Designing a minibinder against a Streptomycetaceae thioesterase

Target thioesterase sequence: MAEPYAPATGWFLGLCGPLEVDGDAARAELVLPAGDLTGAGPLIAVEAMHQIACRLAARARGANRCVPARIDELEITDEAVAPAGAVLEARLLRSGRLSTVRASLSVQGRVHSSATVRTQEVT

Starting binder, 79 residues: SKEERLRRIAKGIVDWAKVYKGVYGDLDVFLIIAKAMGIGKDTAEDIYKLIEDNEFDDEDLEKLADKIAKLLEKDDEDN

Modelled complex:
Amino acid sequence: MAEPYAPATGWFLGLCGPLEVDGDAARAELVLPAGDLTGAGPLIAVEAMHQIACRLAARARGANRCVPARIDELEITDEAVAPAGAVLEARLLRSGRLSTVRASLSVQGRVHSSATVRTQEVT
Amino acid sequence: SKEERLRRIAKGIVDWAKVYKGVYGDLDVFLIIAKAMGIGKDTAEDIYKLIEDNEFDDEDLEKLADKIAKLLEKDDEDN
Repeated sequence: MAEPYAPATGWFLGLCGPLEVDGDAARAELVLPAGDLTGAGPLIAVEAMHQIACRLAARARGANRCVPARIDELEITDEAVAPAGAVLEARLLRSGRLSTVRASLSVQGRVHSSATVRTQEVT
Repeated sequence: SKEERLRRIAKGIVDWAKVYKGVYGDLDVFLIIAKAMGIGKDTAEDIYKLIEDNEFDDEDLEKLADKIAKLLEKDDEDN
């Protein structure tokens, strides 16, 4: 019910829409919280990439939950993030108790951000 | 308004920090995010210090967000 680390504002939850999975790859729509988020794009992008990565890794493991453990090769542009044309993509590179996922956010067909996310399965 | 926007951004930073402080332990990741957000380096380091000093007690989260918002307001005026 209540999360042990519940966010102060709640807007950070649920940035990754339903997953469309094809093998080791996943795609989802970016879901933005309400309100003026001008300037928050990089924060949104990083959190959204973590969410799709953890969800793909958990699905591949048949696990309830994976959590982020590390982020590498993080690249972010300063371009605006808007719901129209914003797509999250992820590819599972390695699956295990520690997984490696390559994640990206594209806006209107252009890559906005990308990262390699390492996830840890929670038992 | 600008004040409301910066306060929402500050709350987003607090939400991010609550999840990731113990995970990364790495100022460099936050500095990459902050740079992309247009936040000055000195301001980003000040924000990180506030995050490092915080125990993330629910009663303190709004106070943390207010402090971060004030830093963002000052940074915005300097740019």

The target's site combines a hydrophobic patch (Pro42, Leu43, Val46, Leu74, Ile76), the polar pair Glu47 and His50, a strand from Pro68 to Ile71, and a region around Trp11 and Asp36. The binder meets it mainly with its first two helices and the loop between them.

The structures and binding effects described here are computed, not measured. Each step mutates the parent, meaning the best binder so far.

Step 1. How would binding shift if the binder took on glutamine in place of Ile9, tyrosine in place of Lys18, asparagine in place of Tyr20 and methionine in place of Val29?

Prediction: It would likely weaken, so the parent stays. In the first helix, Asn20 hydrogen-bonds to target Glu47 and His50 but lacks tyrosine's packing against His50 and Pro68. Tyr18 trades a bond to the target's Ala6 backbone for contact with Pro7, and Gln9 remains peripheral. In the second helix, Met29 adds contact with target Asp72. The whole binder shifts, and no single mutation can be blamed.

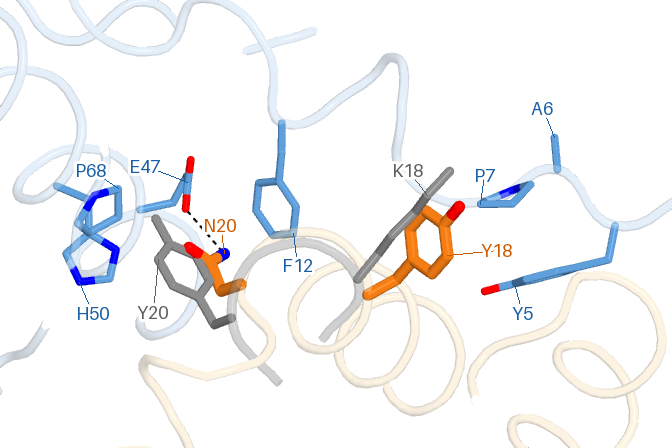
Asparagine in place of Tyr20 and tyrosine in place of Lys18, with old side chains gray, new ones orange, and target residues, including Pro7, Glu47 and His50, blue. Dashes in these pictures mark polar contacts in a single prediction; only those that persist from model to model count as bonds in the text.

Step 2. Is the effect on affinity of glutamate in place of Gly12 and methionine in place of Ala36 positive, negative, or null?

Prediction: Strongly negative, and both are dropped. Glu12, in the first helix, presses against target Trp11 and Phe12, which glycine only grazes. Met36, in the second, reaches beyond target Pro42 and Ile76 to Thr77 and Asp78. Hydrogen bonds to target Glu47 and His50 disappear, suggesting that the added bulk disturbs the fit elsewhere.

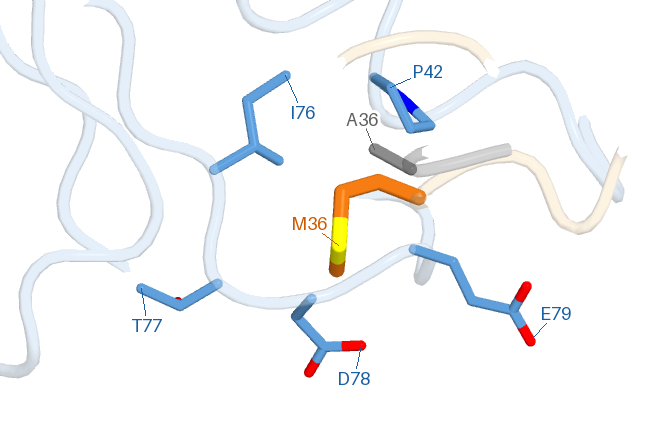
Methionine in place of Ala36, with target Pro42, Ile76, Thr77 and Asp78.

Step 3. What is the expected affinity change with aspartate in place of Gly12 and serine in place of Met37?

Prediction: A large decrease, so the parent stands. This variant cannot be placed reliably on the target, leaving its contacts unknown. Plausibly, serine cannot replace Met37 against target Pro42 and Leu43, while aspartate brings a charge close to hydrophobic side chains.

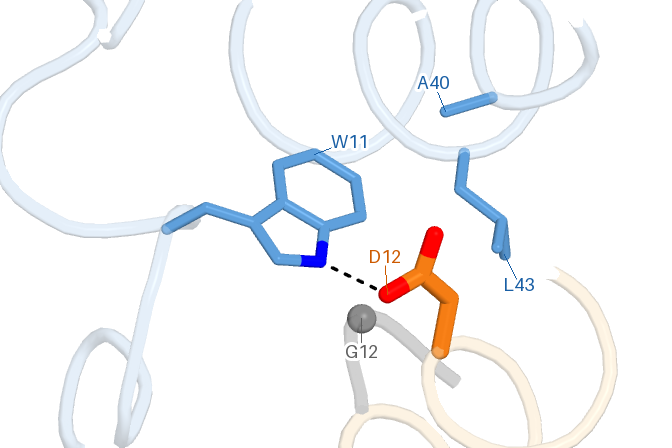
Aspartate in place of Gly12, with target Trp11, Ala40 and Leu43.

Step 4. Does isoleucine in place of Ala36 undermine what the parent already does well?

Prediction: Yes, it weakens binding, and alanine stays. Isoleucine touches the same target residues, Pro42 and Ile76. Despite gains along the target's strand, binder Arg5 loses contacts with target Asp36 and Thr38, and binder Tyr24 its bond to target His50. A larger side chain here may nudge the binder out of position.

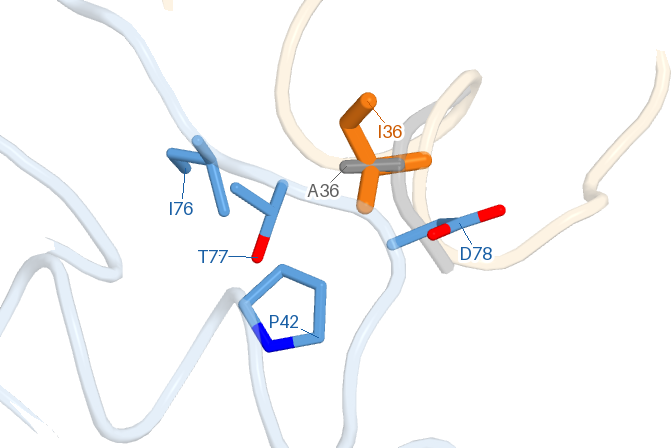
Isoleucine in place of Ala36, with target Pro42 and Ile76.

Step 5. With glutamate in place of Tyr24 and lysine in place of Ile32, does the binder hold the target more or less avidly?

Prediction: More avidly, it seems, and both mutations carry forward. Loop residue 24 gives up contacts with target His50 and Ile71 but adds a salt bridge to its packing against target Arg70. Lys32, in the second helix, lies against target Leu74 as isoleucine does. The new charge pair is a likely contributor, though it is not tested alone.

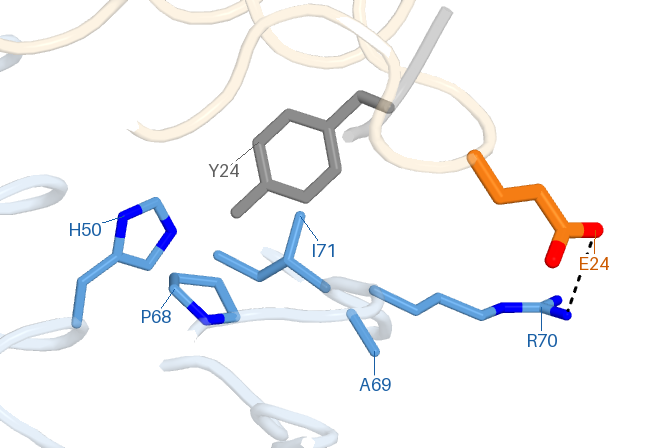
Glutamate in place of Tyr24, with target His50, Arg70 and Ile71.

Step 6. How would binding shift with glutamate in place of Arg8, methionine in place of Ile13, and leucine in place of both Val19 and Tyr20?

Prediction: It would likely weaken, and these first-helix mutations are discarded. Arg8 rests against target Trp11, Gly35 and Leu37 and bonds to the Asp36 backbone, whereas Glu8 hardly reaches the surface, perhaps repelled by that aspartate. Leu20 loses tyrosine's hydrogen bond to target Ile71. Position 19 swaps target Pro68 for Tyr5 and Phe12, and position 13 stays marginal.

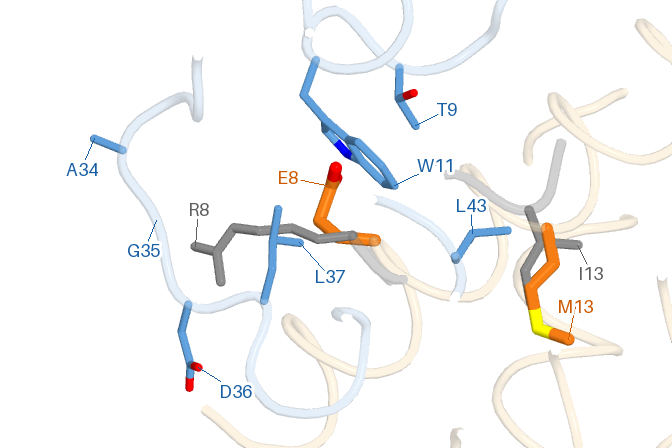
Glutamate in place of Arg8 and methionine in place of Ile13, with target Trp11, Asp36 and Leu43.

Step 7. Is the effect of glutamate in place of Lys11 on affinity positive, negative, or null?

Prediction: Essentially null, so the parent is kept. This first-helix position loses most of its contact with target Trp11, while neighbouring binder residues gain some contacts and lose others. Tolerance of a charge reversal suggests that the lysine contributes little.

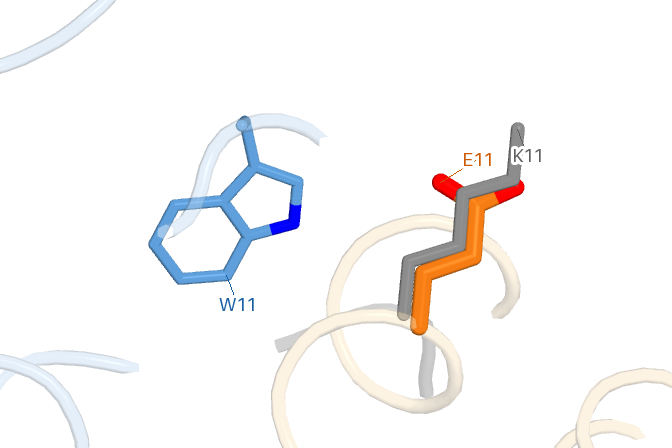
Glutamate in place of Lys11, with target Trp11.

Step 8. What is the expected affinity change with arginine in place of Gly12?

Prediction: A decrease, and the parent is unchanged. Arg12 settles against target Trp11, but binder Arg8 leaves that ring and pairs with target Asp36, and binder Arg5 loses contacts with target Asp36 and Thr38. In this setting, the long side chain may displace more than it adds.

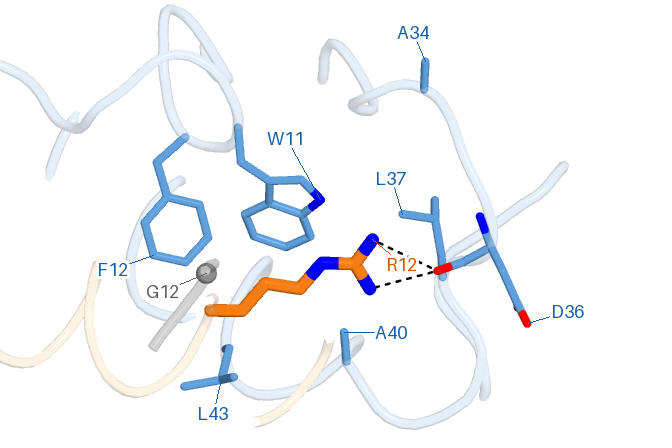
Arginine in place of Gly12, with target Trp11, Phe12 and Asp36.

Step 9. Does combining glutamate in place of Lys11, arginine in place of Gly12, glutamate in place of Asp15 and isoleucine in place of Gly25 undermine what the parent does well?

Prediction: No, it builds on it, and all four carry forward. The binder shifts, and Arg12 now both touches target Trp11 and hydrogen-bonds to the backbone of target Asp36 and Thr38. Position 15 moves its hydrogen bonds from target Trp11 and Phe12 to Gly10 and Trp11. In the loop, Ile25 meets target Ile71, where glycine has no lasting contact, while Glu11 sits free.

Alone, Glu11 is neutral and Arg12 unfavorable, so the gain appears to need Glu15, Ile25 or both. A mutation's value can depend on its neighbours.

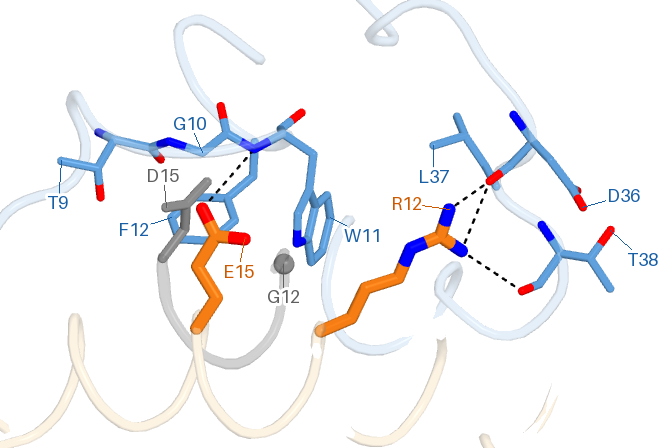
Glutamate in place of Asp15 and arginine in place of Gly12, with target Gly10, Trp11, Asp36 and Thr38.

Step 10. With leucine in place of Gly22 and methionine in place of Val23, does the binder hold the target more or less avidly?

Prediction: Less avidly, it seems, so neither is kept. Val23 spans target Pro68, Ala69 and Arg70, but Met23 retains only Pro68, and Leu22 finds no stable partner. Binder Glu24 also loses its backbone bond to target Ala69. The smaller residues probably help the loop lie along the strand.

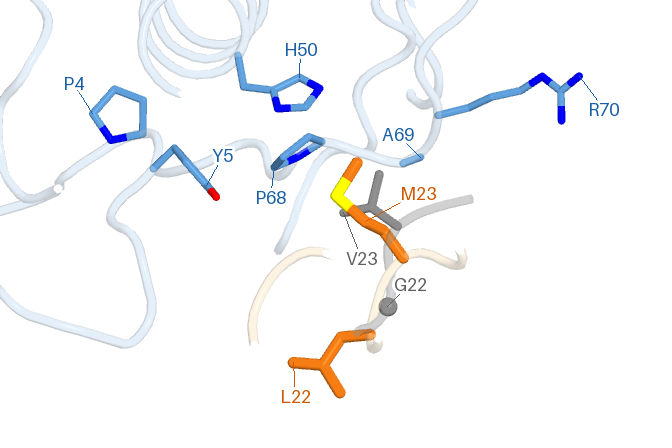
Methionine in place of Val23 and leucine in place of Gly22, with target Pro68, Ala69 and Arg70.

Step 11. How would binding shift if the binder took on serine in place of Glu15 and tryptophan in place of Asp26?

Prediction: It would likely weaken sharply, and the parent stays. Serine seems too short to keep glutamate's hydrogen bonds to target Gly10 and Trp11. In the loop, Asp26 forms a salt bridge with target Arg70, which uncharged tryptophan merely brushes. Either loss, or both, could explain the drop.

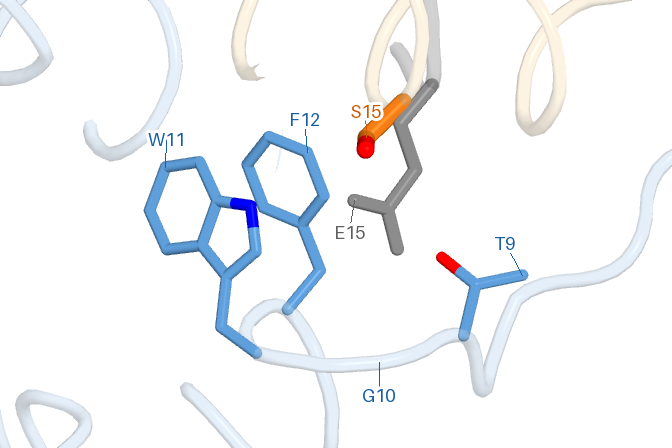
Serine in place of Glu15, with target Thr9, Gly10, Trp11 and Phe12.

Step 12. Is the effect of glutamate in place of Asp58 on affinity positive, negative, or null?

Prediction: About null, and aspartate remains. The position lies in the binder's fourth helix, where neither acid makes lasting contact with the target.

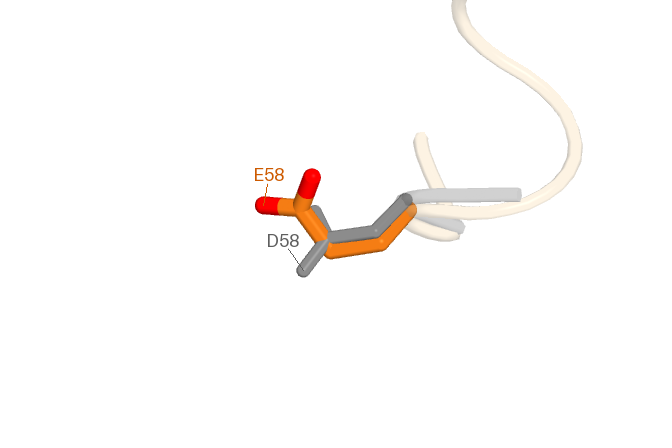
Glutamate in place of Asp58, with no target residue close enough to draw.

Step 13. What is the expected affinity change with lysine in place of Tyr20?

Prediction: An increase, and lysine joins the parent. Tyrosine hydrogen-bonds to target Glu47 and His50. Lysine keeps the bond and packing with His50 and forms a salt bridge with Glu47, while giving up contact with target Tyr5. As the only mutation, it earns the credit, probably because its charge complements the glutamate.

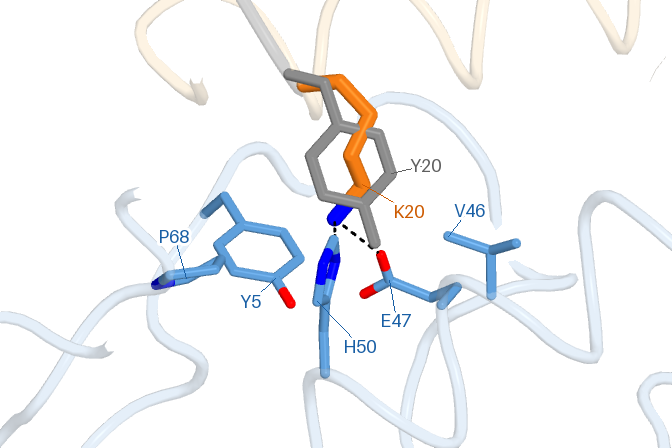
Lysine in place of Tyr20, with target Tyr5, Glu47 and His50.

Step 14. Do phenylalanine in place of Val23 and tyrosine in place of Ala36 undermine what the parent does well?

Prediction: Yes, severely, and both are dropped. Phe23 touches target Val67 and Pro68 but leaves Ala69 and Arg70, and binder Glu24 loses its backbone bond and salt bridge to those last two. Tyr36 keeps alanine's partners and adds a hydrogen bond to the target's Ile76 backbone. Either ring may be too bulky for the loop to stay seated.

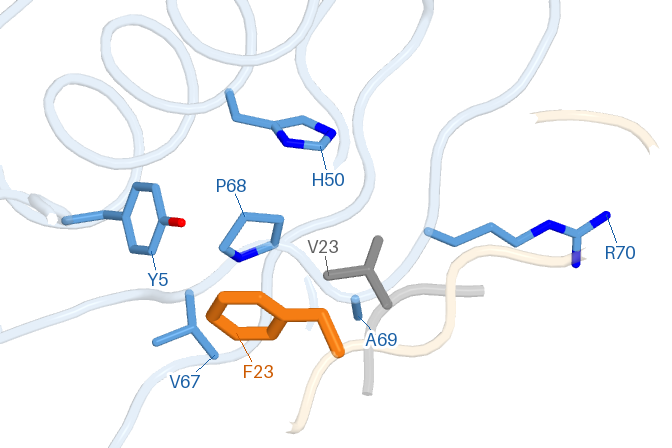
Phenylalanine in place of Val23, with target Val67, Pro68, Ala69 and Arg70.

Step 15. With glutamate in place of Asp58, now in the parent carrying Lys20, does the binder hold the target more or less avidly?

Prediction: Apparently neither, so the parent stands. Once again, neither side chain engages the target.

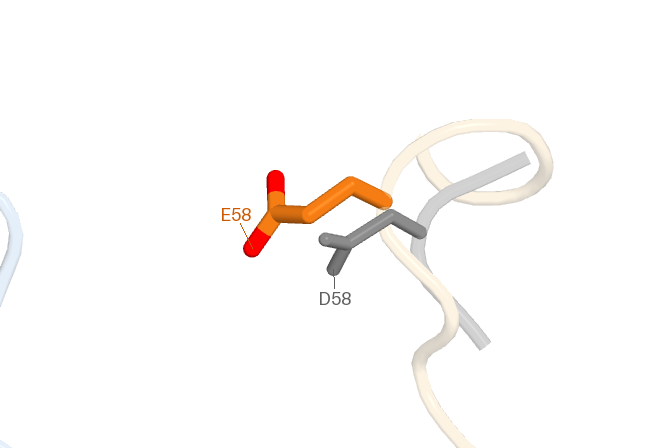
Glutamate in place of Asp58, with no target residue near enough to show.

Step 16. How would binding shift if the binder took on isoleucine in place of Val29?

Prediction: It would probably not shift, and valine stays. This second-helix position keeps its contact with target Leu74 and adds Asp72, while binder Val23 loses touch with target Arg70. The changes may simply offset each other.

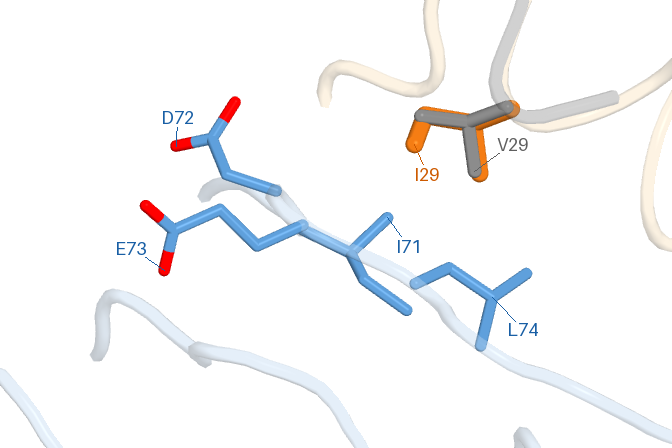
Isoleucine in place of Val29, with target Asp72 and Leu74.

The best design is the one from step 13, predicted to bind far better than the starting binder. It carries the new residues Glu11, Arg12, Glu15, Lys20, Glu24, Ile25 and Lys32.

Final binder sequence: SKEERLRRIAERIVEWAKVKKGVEIDLDVFLKIAKAMGIGKDTAEDIYKLIEDNEFDDEDLEKLADKIAKLLEKDDEDN

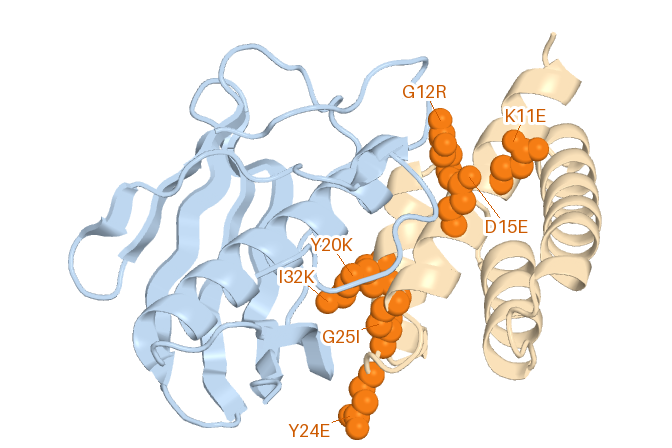
The final complex, with the target pale blue, the binder pale orange, and side chains that differ from the start as orange spheres.

The predictions favor a binder that matches this target's charges. In the confidently modelled final complex, binder Lys20 pairs with target Glu47, binder Arg8 with target Asp36, and binder Glu24 and Asp26 with target Arg70. Only Lys20 has its benefit isolated. The loop lies along the target's strand, held by backbone hydrogen bonds from Glu24 and by the branched hydrophobic side chains of Val23 and Ile25.

Binder Trp16, Val29, Ile33, Ala36 and Met37, helped by the long chain of Lys32, cover the hydrophobic patch. Arg12 rests on target Trp11, though it is favored only alongside other mutations, and position 15 seems to need a hydrogen-bonding side chain with reach, meeting target Thr9 in the final model.

The predictions argue against enlarging binder Ala36. Less certainly, because the mutations come in groups, they also disfavor acids at binder positions 8 and 12, bulk at 22 and 23, serine at 15 or 37, and loss of the acid at 26. The substitutions tried singly at 11, 29 and 58 make little predicted difference.